Q: A tyrosine stands out at this site, with basic residues on either side and a hydrophobic patch nearby. The target is a YaaR family protein from Bacillota, and the binder is an 85-residue minibinder. How do they meet?

Target: MKIREVGSGHSGAIPAKGPDEKGDKPRVDTGAFRDNLVKANYERHEERIAALMQEIEKQGERLTQSLNLKDLQAFKRSVRDFMDEAVEGMLKYSKDSVLDRRGRHRIYVIVKKINRNLEELTEKMRSDQRDRLDILKKVDSIKGLLVDLYT

Starting binder: MSLEAFNVPGMSPEDKRELEELVREMDRIFREIKEGNLGPEEKEELVDRIFDLIQDFIDDLKKRVNSSIVKKLAKMLLKFVIKNL

A: The binder's second helix lies against that tyrosine, Y108, and offers acidic side chains to the target's R101, R104 and H105. Its third helix covers the target's hydrophobic M83, V87 and L91 and acidic D84 and E88. All structures and binding effects here are predicted by computation, not measured. Each mutant is compared with the parent, meaning the best design so far, and swaps are always in the binder.

Q: What does A74→R do, in the third helix?

A: The alanine only grazes the target's L91. The swap is predicted to strengthen binding, and this mutant becomes the parent. Arginine rests against L91, so its longer reach probably helps, even though binder E44 loses contact with target Y108 and binder Q55 with target V98.

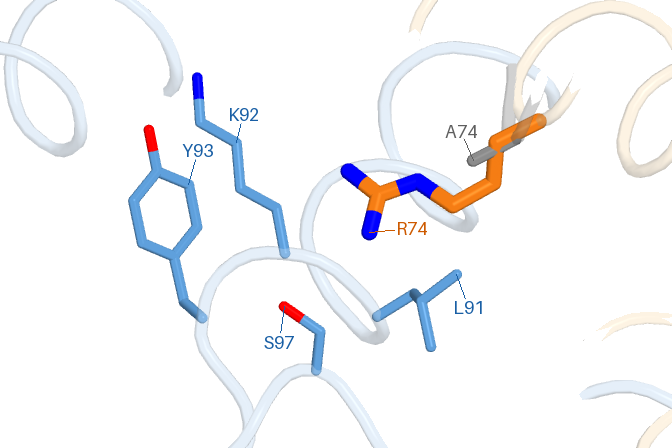
A74→R beside target L91, K92, Y93 and S97, with the old side chain gray, the new one orange and target residues blue. Dashes in these pictures mark polar contacts in a single prediction; the description keeps to bonds found in a majority of the models.

Q: How about K75→E + L78→F + K79→R?

A: K75 forms a salt bridge with target E88, L78 touches target L91, and K79 lies against target D84. The modelled interaction gets much weaker, with no reliable placement of the binder. Glutamate facing E88 could be repelled, but the effects of the three swaps cannot be separated.

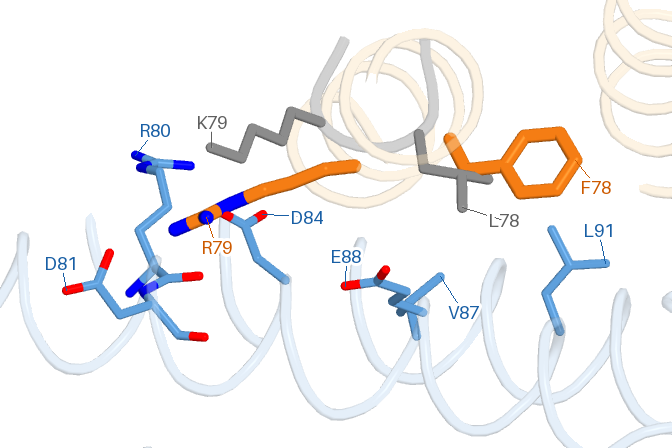
L78→F + K79→R overlaid on the parent's pose, near target D84, V87, E88 and L91.

Q: And L85→I, at the binder's C-terminus?

A: Leucine sits against the target's Y108 and V111. Predicted binding is essentially unchanged, so leucine stays. Isoleucine keeps those contacts and also reaches target K112, suggesting that these equally sized hydrophobic side chains do much the same job.

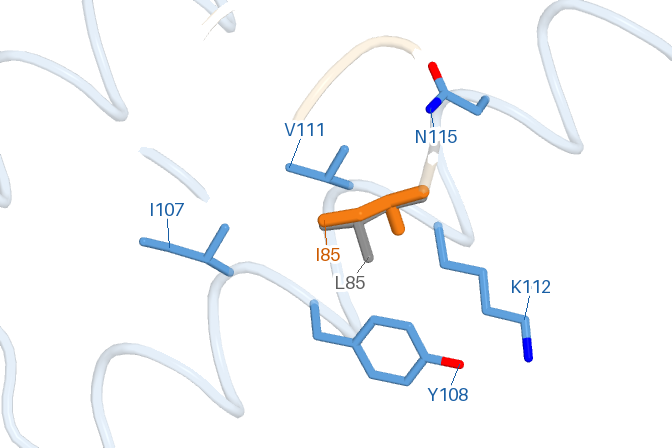
L85→I among target Y108, V111 and K112.

Q: What happens with the charge reversal E44→R?

A: This second-helix glutamate touches target H105 and hydrogen-bonds to it. Arginine is predicted to weaken binding greatly and is not kept. It makes the same contacts, so those do not explain the loss. A plausible cause is the added positive charge near the target's arginine-rich stretch.

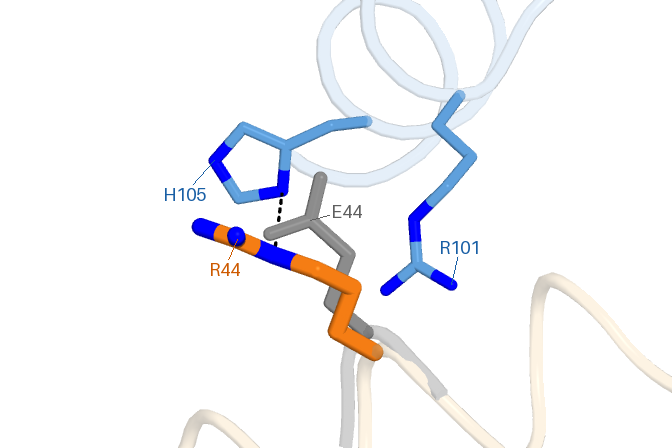
E44→R with target R101 and H105.

Q: And next door, E45→N?

A: E45 makes only glancing contact with target R101. The modelled interaction holds about level, and the parent stands. Asparagine hydrogen-bonds to R101, perhaps making up for the lost charge attraction.

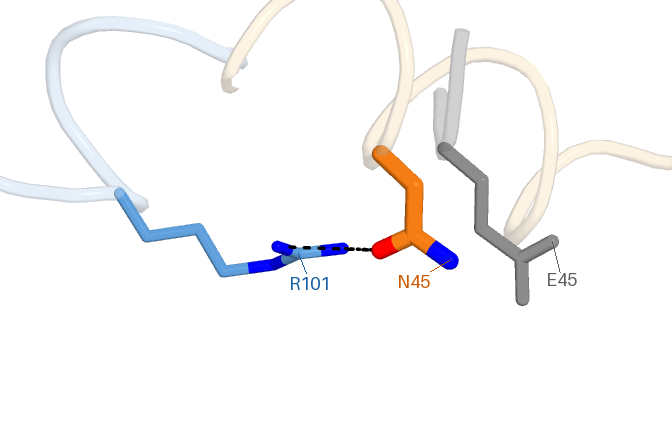
E45→N beside target R101.

Q: What comes of K43→V + K79→P + I82→N?

A: K43 lies near the target's similarly charged K112, and K79 touches target D84. I82 rests on target M83, D84 and V87, with a backbone hydrogen bond to target N115. Together the swaps are predicted to weaken binding severely, and no dependable bound arrangement emerges. Proline may disrupt the third helix, and asparagine may suit the hydrophobic patch poorly, but neither is tested alone.

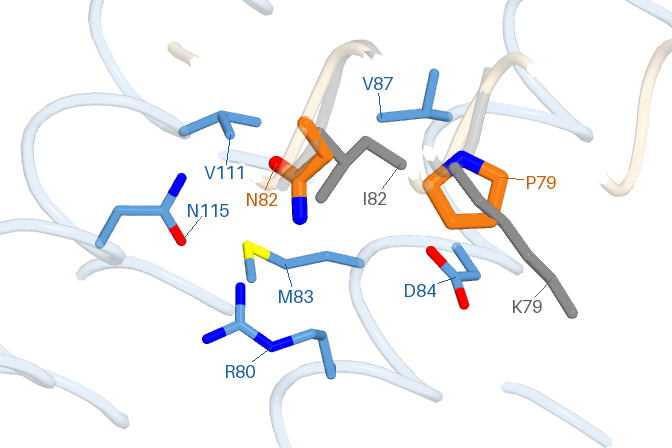
I82→N + K79→P superimposed on the parent's pose, with target M83, D84, V87 and N115.

Q: What about R74→K, which keeps the charge?

A: The parent's arginine leans on target L91. With lysine the modelled interaction gets weaker, so arginine remains. Lysine still touches L91 and adds a hydrogen bond to the backbone of target S97. Elsewhere, binder E44 and Q55 regain contact with target Y108 and V98, while binder I82 loses target D84. These mixed changes give no clear cause, though positive charge alone seems insufficient here.

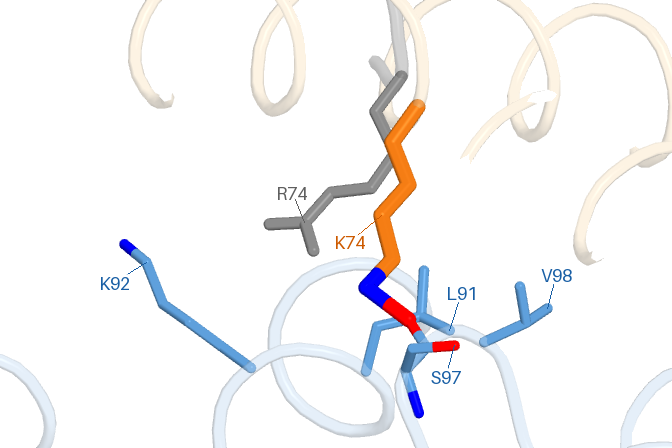
R74→K near target L91, K92, S97 and V98.

Q: How does K79→Y fare?

A: The lysine lies along target D84. This swap is predicted to weaken binding sharply and is dropped. Tyrosine still touches D84, but the binder shifts on the target. That acidic spot probably prefers a flexible, positive side chain to a bulky neutral ring.

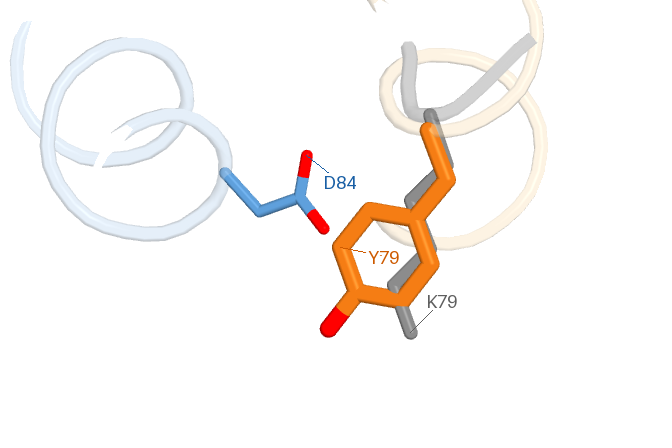
K79→Y next to target D84.

Q: What does L85→Q do?

A: Leucine contacts target Y108 and V111. The modelled interaction becomes far weaker, and the binder's position is too uncertain to assign new contacts. The likely trouble is a polar amide on a surface better suited to hydrocarbon. The parent is unchanged.

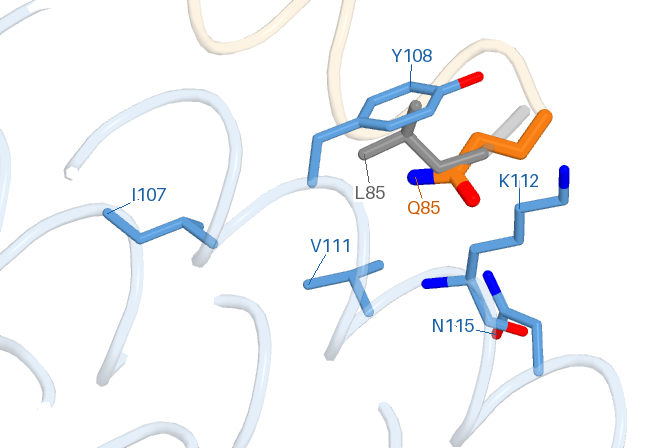
L85→Q with target I107, Y108 and V111.

Q: And I82→T, near the end of the third helix?

A: Isoleucine covers target M83, D84 and V87 and has the backbone hydrogen bond to target N115. Predicted binding hardly moves, so the parent keeps I82. Threonine retains the V87 and N115 contacts and hydrogen-bonds to D84, which may offset the lost packing against M83.

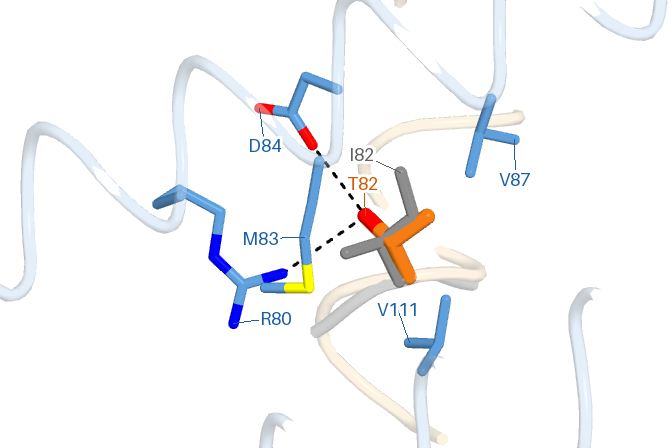
I82→T among target R80, M83, D84 and V87.

Q: What happens with L85→F?

A: Again the leucine starts against target Y108 and V111. Phenylalanine is predicted to strengthen binding greatly, making this mutant the parent. The ring has the same partners and probably covers them more fully with its broad nonpolar face. Binder V47 also gains contact with target R104, and binder F51 with target L91, while binder E44 loses its hydrogen bond to target H105.

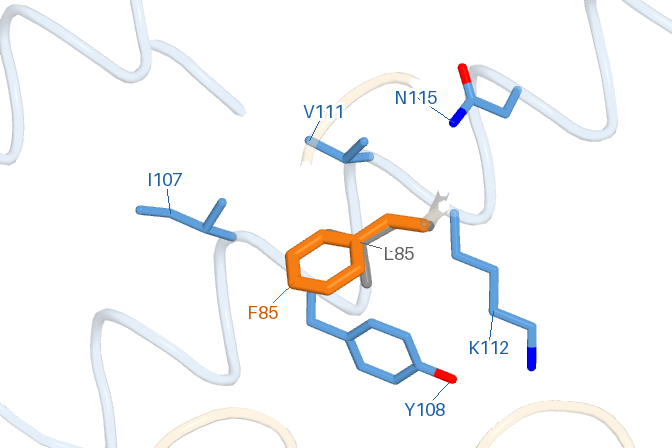
L85→F beside target Y108, V111 and K112.

Q: How about D60→E + R64→K + M76→A?

A: None of these residues, in the second and third helices, touches the target consistently. The modelled interaction stays about the same, and the swaps are not carried forward. Their replacements make no lasting contact either, which is probably why they matter so little.

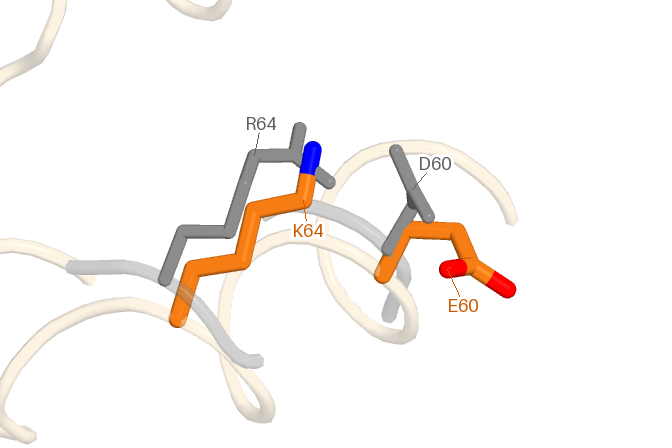
D60→E + R64→K, with no target residue near enough to draw.

Q: And L38→P?

A: L38 lies in the loop before the second helix, without a steady partner on the target. Proline leaves predicted binding much as it is, so the parent stands. It likewise stays off the target, though binder K43 now touches target Y108. The loop apparently accommodates proline's restricted backbone.

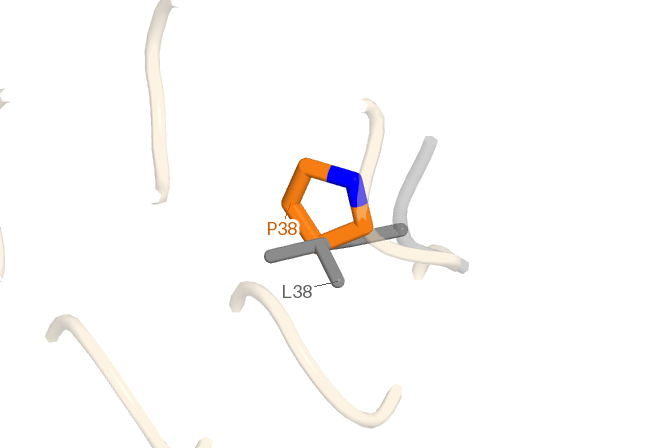
L38→P, with no target residue within drawing range.

Q: What do I33→V + D48→E + F85→M do together?

A: I33, in the first helix, touches target Y108. D48 lies against target R101 and holds target R104 through a salt bridge and a backbone hydrogen bond, while F85 covers target Y108 and V111. The modelled interaction gets much weaker, leaving no trustworthy pose. Reduced packing around Y108 or a longer acid misaligned with R104 could be responsible, but no single swap can be blamed.

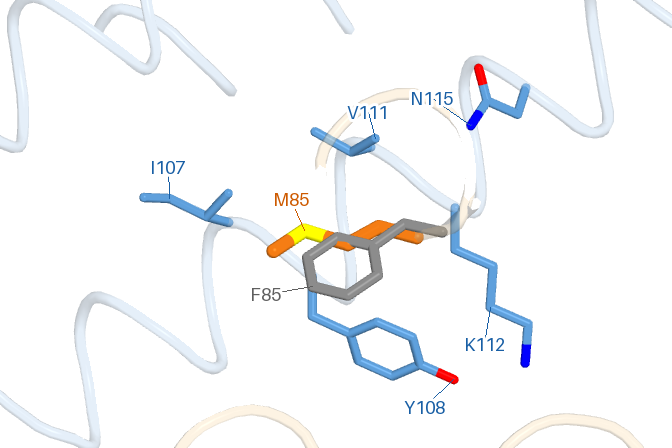
F85→M overlaid on the parent's pose, near target Y108, V111 and K112.

Q: What about V47→I?

A: This second-helix valine touches the target's R104 and Y108. No appreciable change in binding is predicted, and valine stays. Isoleucine keeps Y108 but loses R104, so its extra carbon seems to add nothing useful.

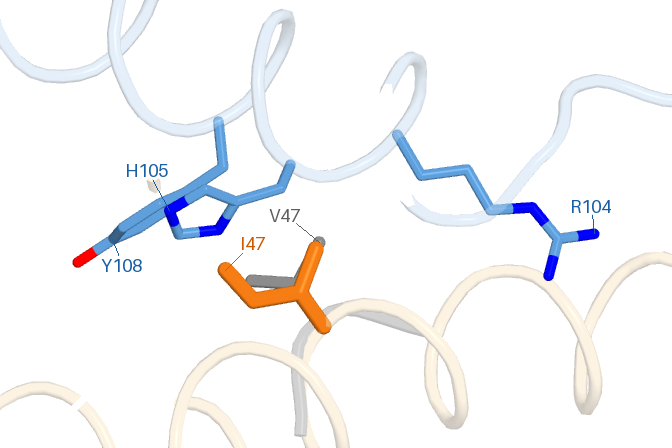
V47→I with target R104, H105 and Y108.

Q: How does F85→Y compare with the parent?

A: The phenylalanine ring rests on target Y108 and V111. Tyrosine is predicted to weaken binding drastically, so F85 remains. The mutant has no reliable bound structure, but the only chemical difference is a hydroxyl, which may be crowded or buried without a partner. Glutamine's result also suggests that this spot dislikes polar groups.

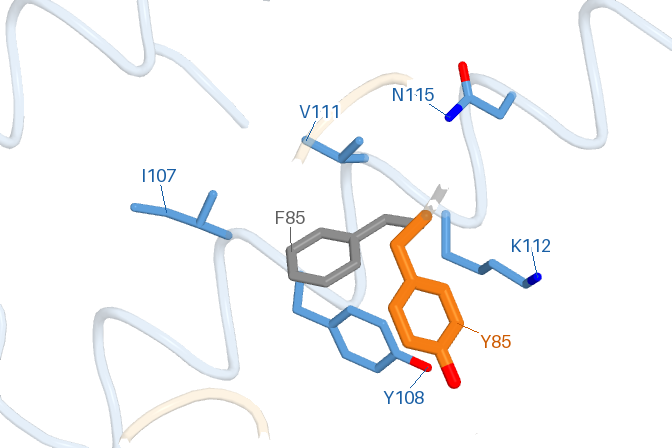
F85→Y among target I107, Y108, V111 and N115.

Q: What comes of P40→E + L78→A + I82→T?

A: P40, early in the second helix, has no steady target contact. L78 touches target L91, and I82 meets target M83, D84, V87 and N115. The modelled interaction gets stronger, and this mutant becomes the parent.

The binder shifts, with E40 hydrogen-bonding to target H105 and A78 settling against target V87 and E88. T82 hydrogen-bonds to target R80 and D84 while keeping the M83, V87 and N115 contacts. Binder F51, I54 and R74 gain contact with target I107, L91 and E88, respectively. A smaller residue at 78 may let the helices reseat, but the credit belongs to the combination, since I82→T alone makes little difference in an earlier parent.

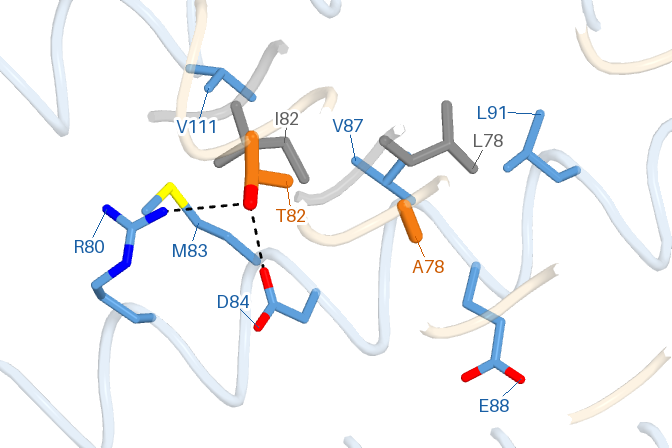
I82→T + L78→A near target R80, M83, D84, V87, E88 and L91.

Q: And K79→R on its own?

A: In this parent, lysine lies against target D84 and forms a salt bridge with it. Predicted binding is about equal, so lysine stays. Arginine makes the same contacts, suggesting that either positive side chain serves.

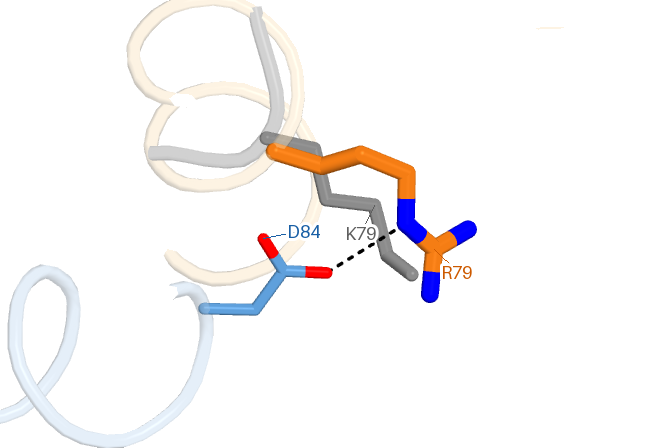
K79→R beside target D84.

Q: Which design comes out best overall?

A: It carries P40→E + A74→R + L78→A + I82→T + L85→F. It is predicted to bind far more strongly than the starting binder, and its interface is modelled with confidence.

Final binder: MSLEAFNVPGMSPEDKRELEELVREMDRIFREIKEGNLGEEEKEELVDRIFDLIQDFIDDLKKRVNSSIVKKLRKMLAKFVTKNF

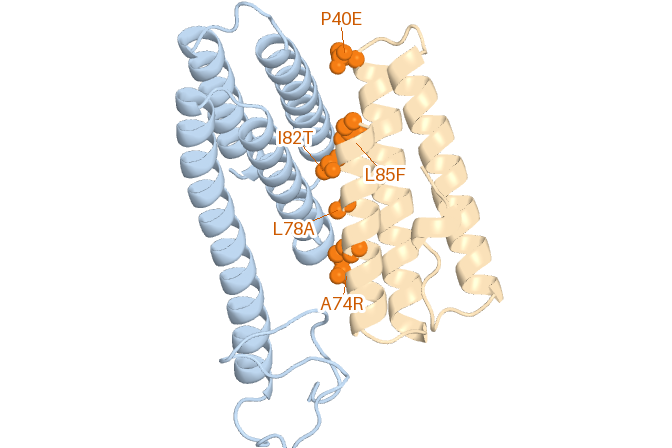
The whole final complex, with the target pale blue, the binder pale orange and side chains that differ from the start as orange spheres.

Q: What does this target want from a binder?

A: The predictions favor a nonpolar residue at binder position 85, against target Y108 and V111, with phenylalanine well ahead of leucine or isoleucine. Binder I33 and V47 also touch Y108, and binder F51 and I54 cover target L91. Beside L91, binder position 74 does better with arginine than with alanine or lysine.

They also favor complementary charges. In the final model, the second helix offers E40 to target H105, E44 and E45 to target R101, and D48 and D52 to target R104, although the charge at 45 appears dispensable. The third helix offers K75 to target E85 and E88, and lysine or arginine at 79 to target D84. Small A78 and hydrogen-bonding T82 suit the surface around target V87 when combined with E40.

The clearest things to avoid, according to the predictions, are glutamine or tyrosine at binder position 85, arginine at 44 and tyrosine at 79. The swaps tried away from the interface, at 38, 60, 64 and 76, are tolerated but bring no expected gain.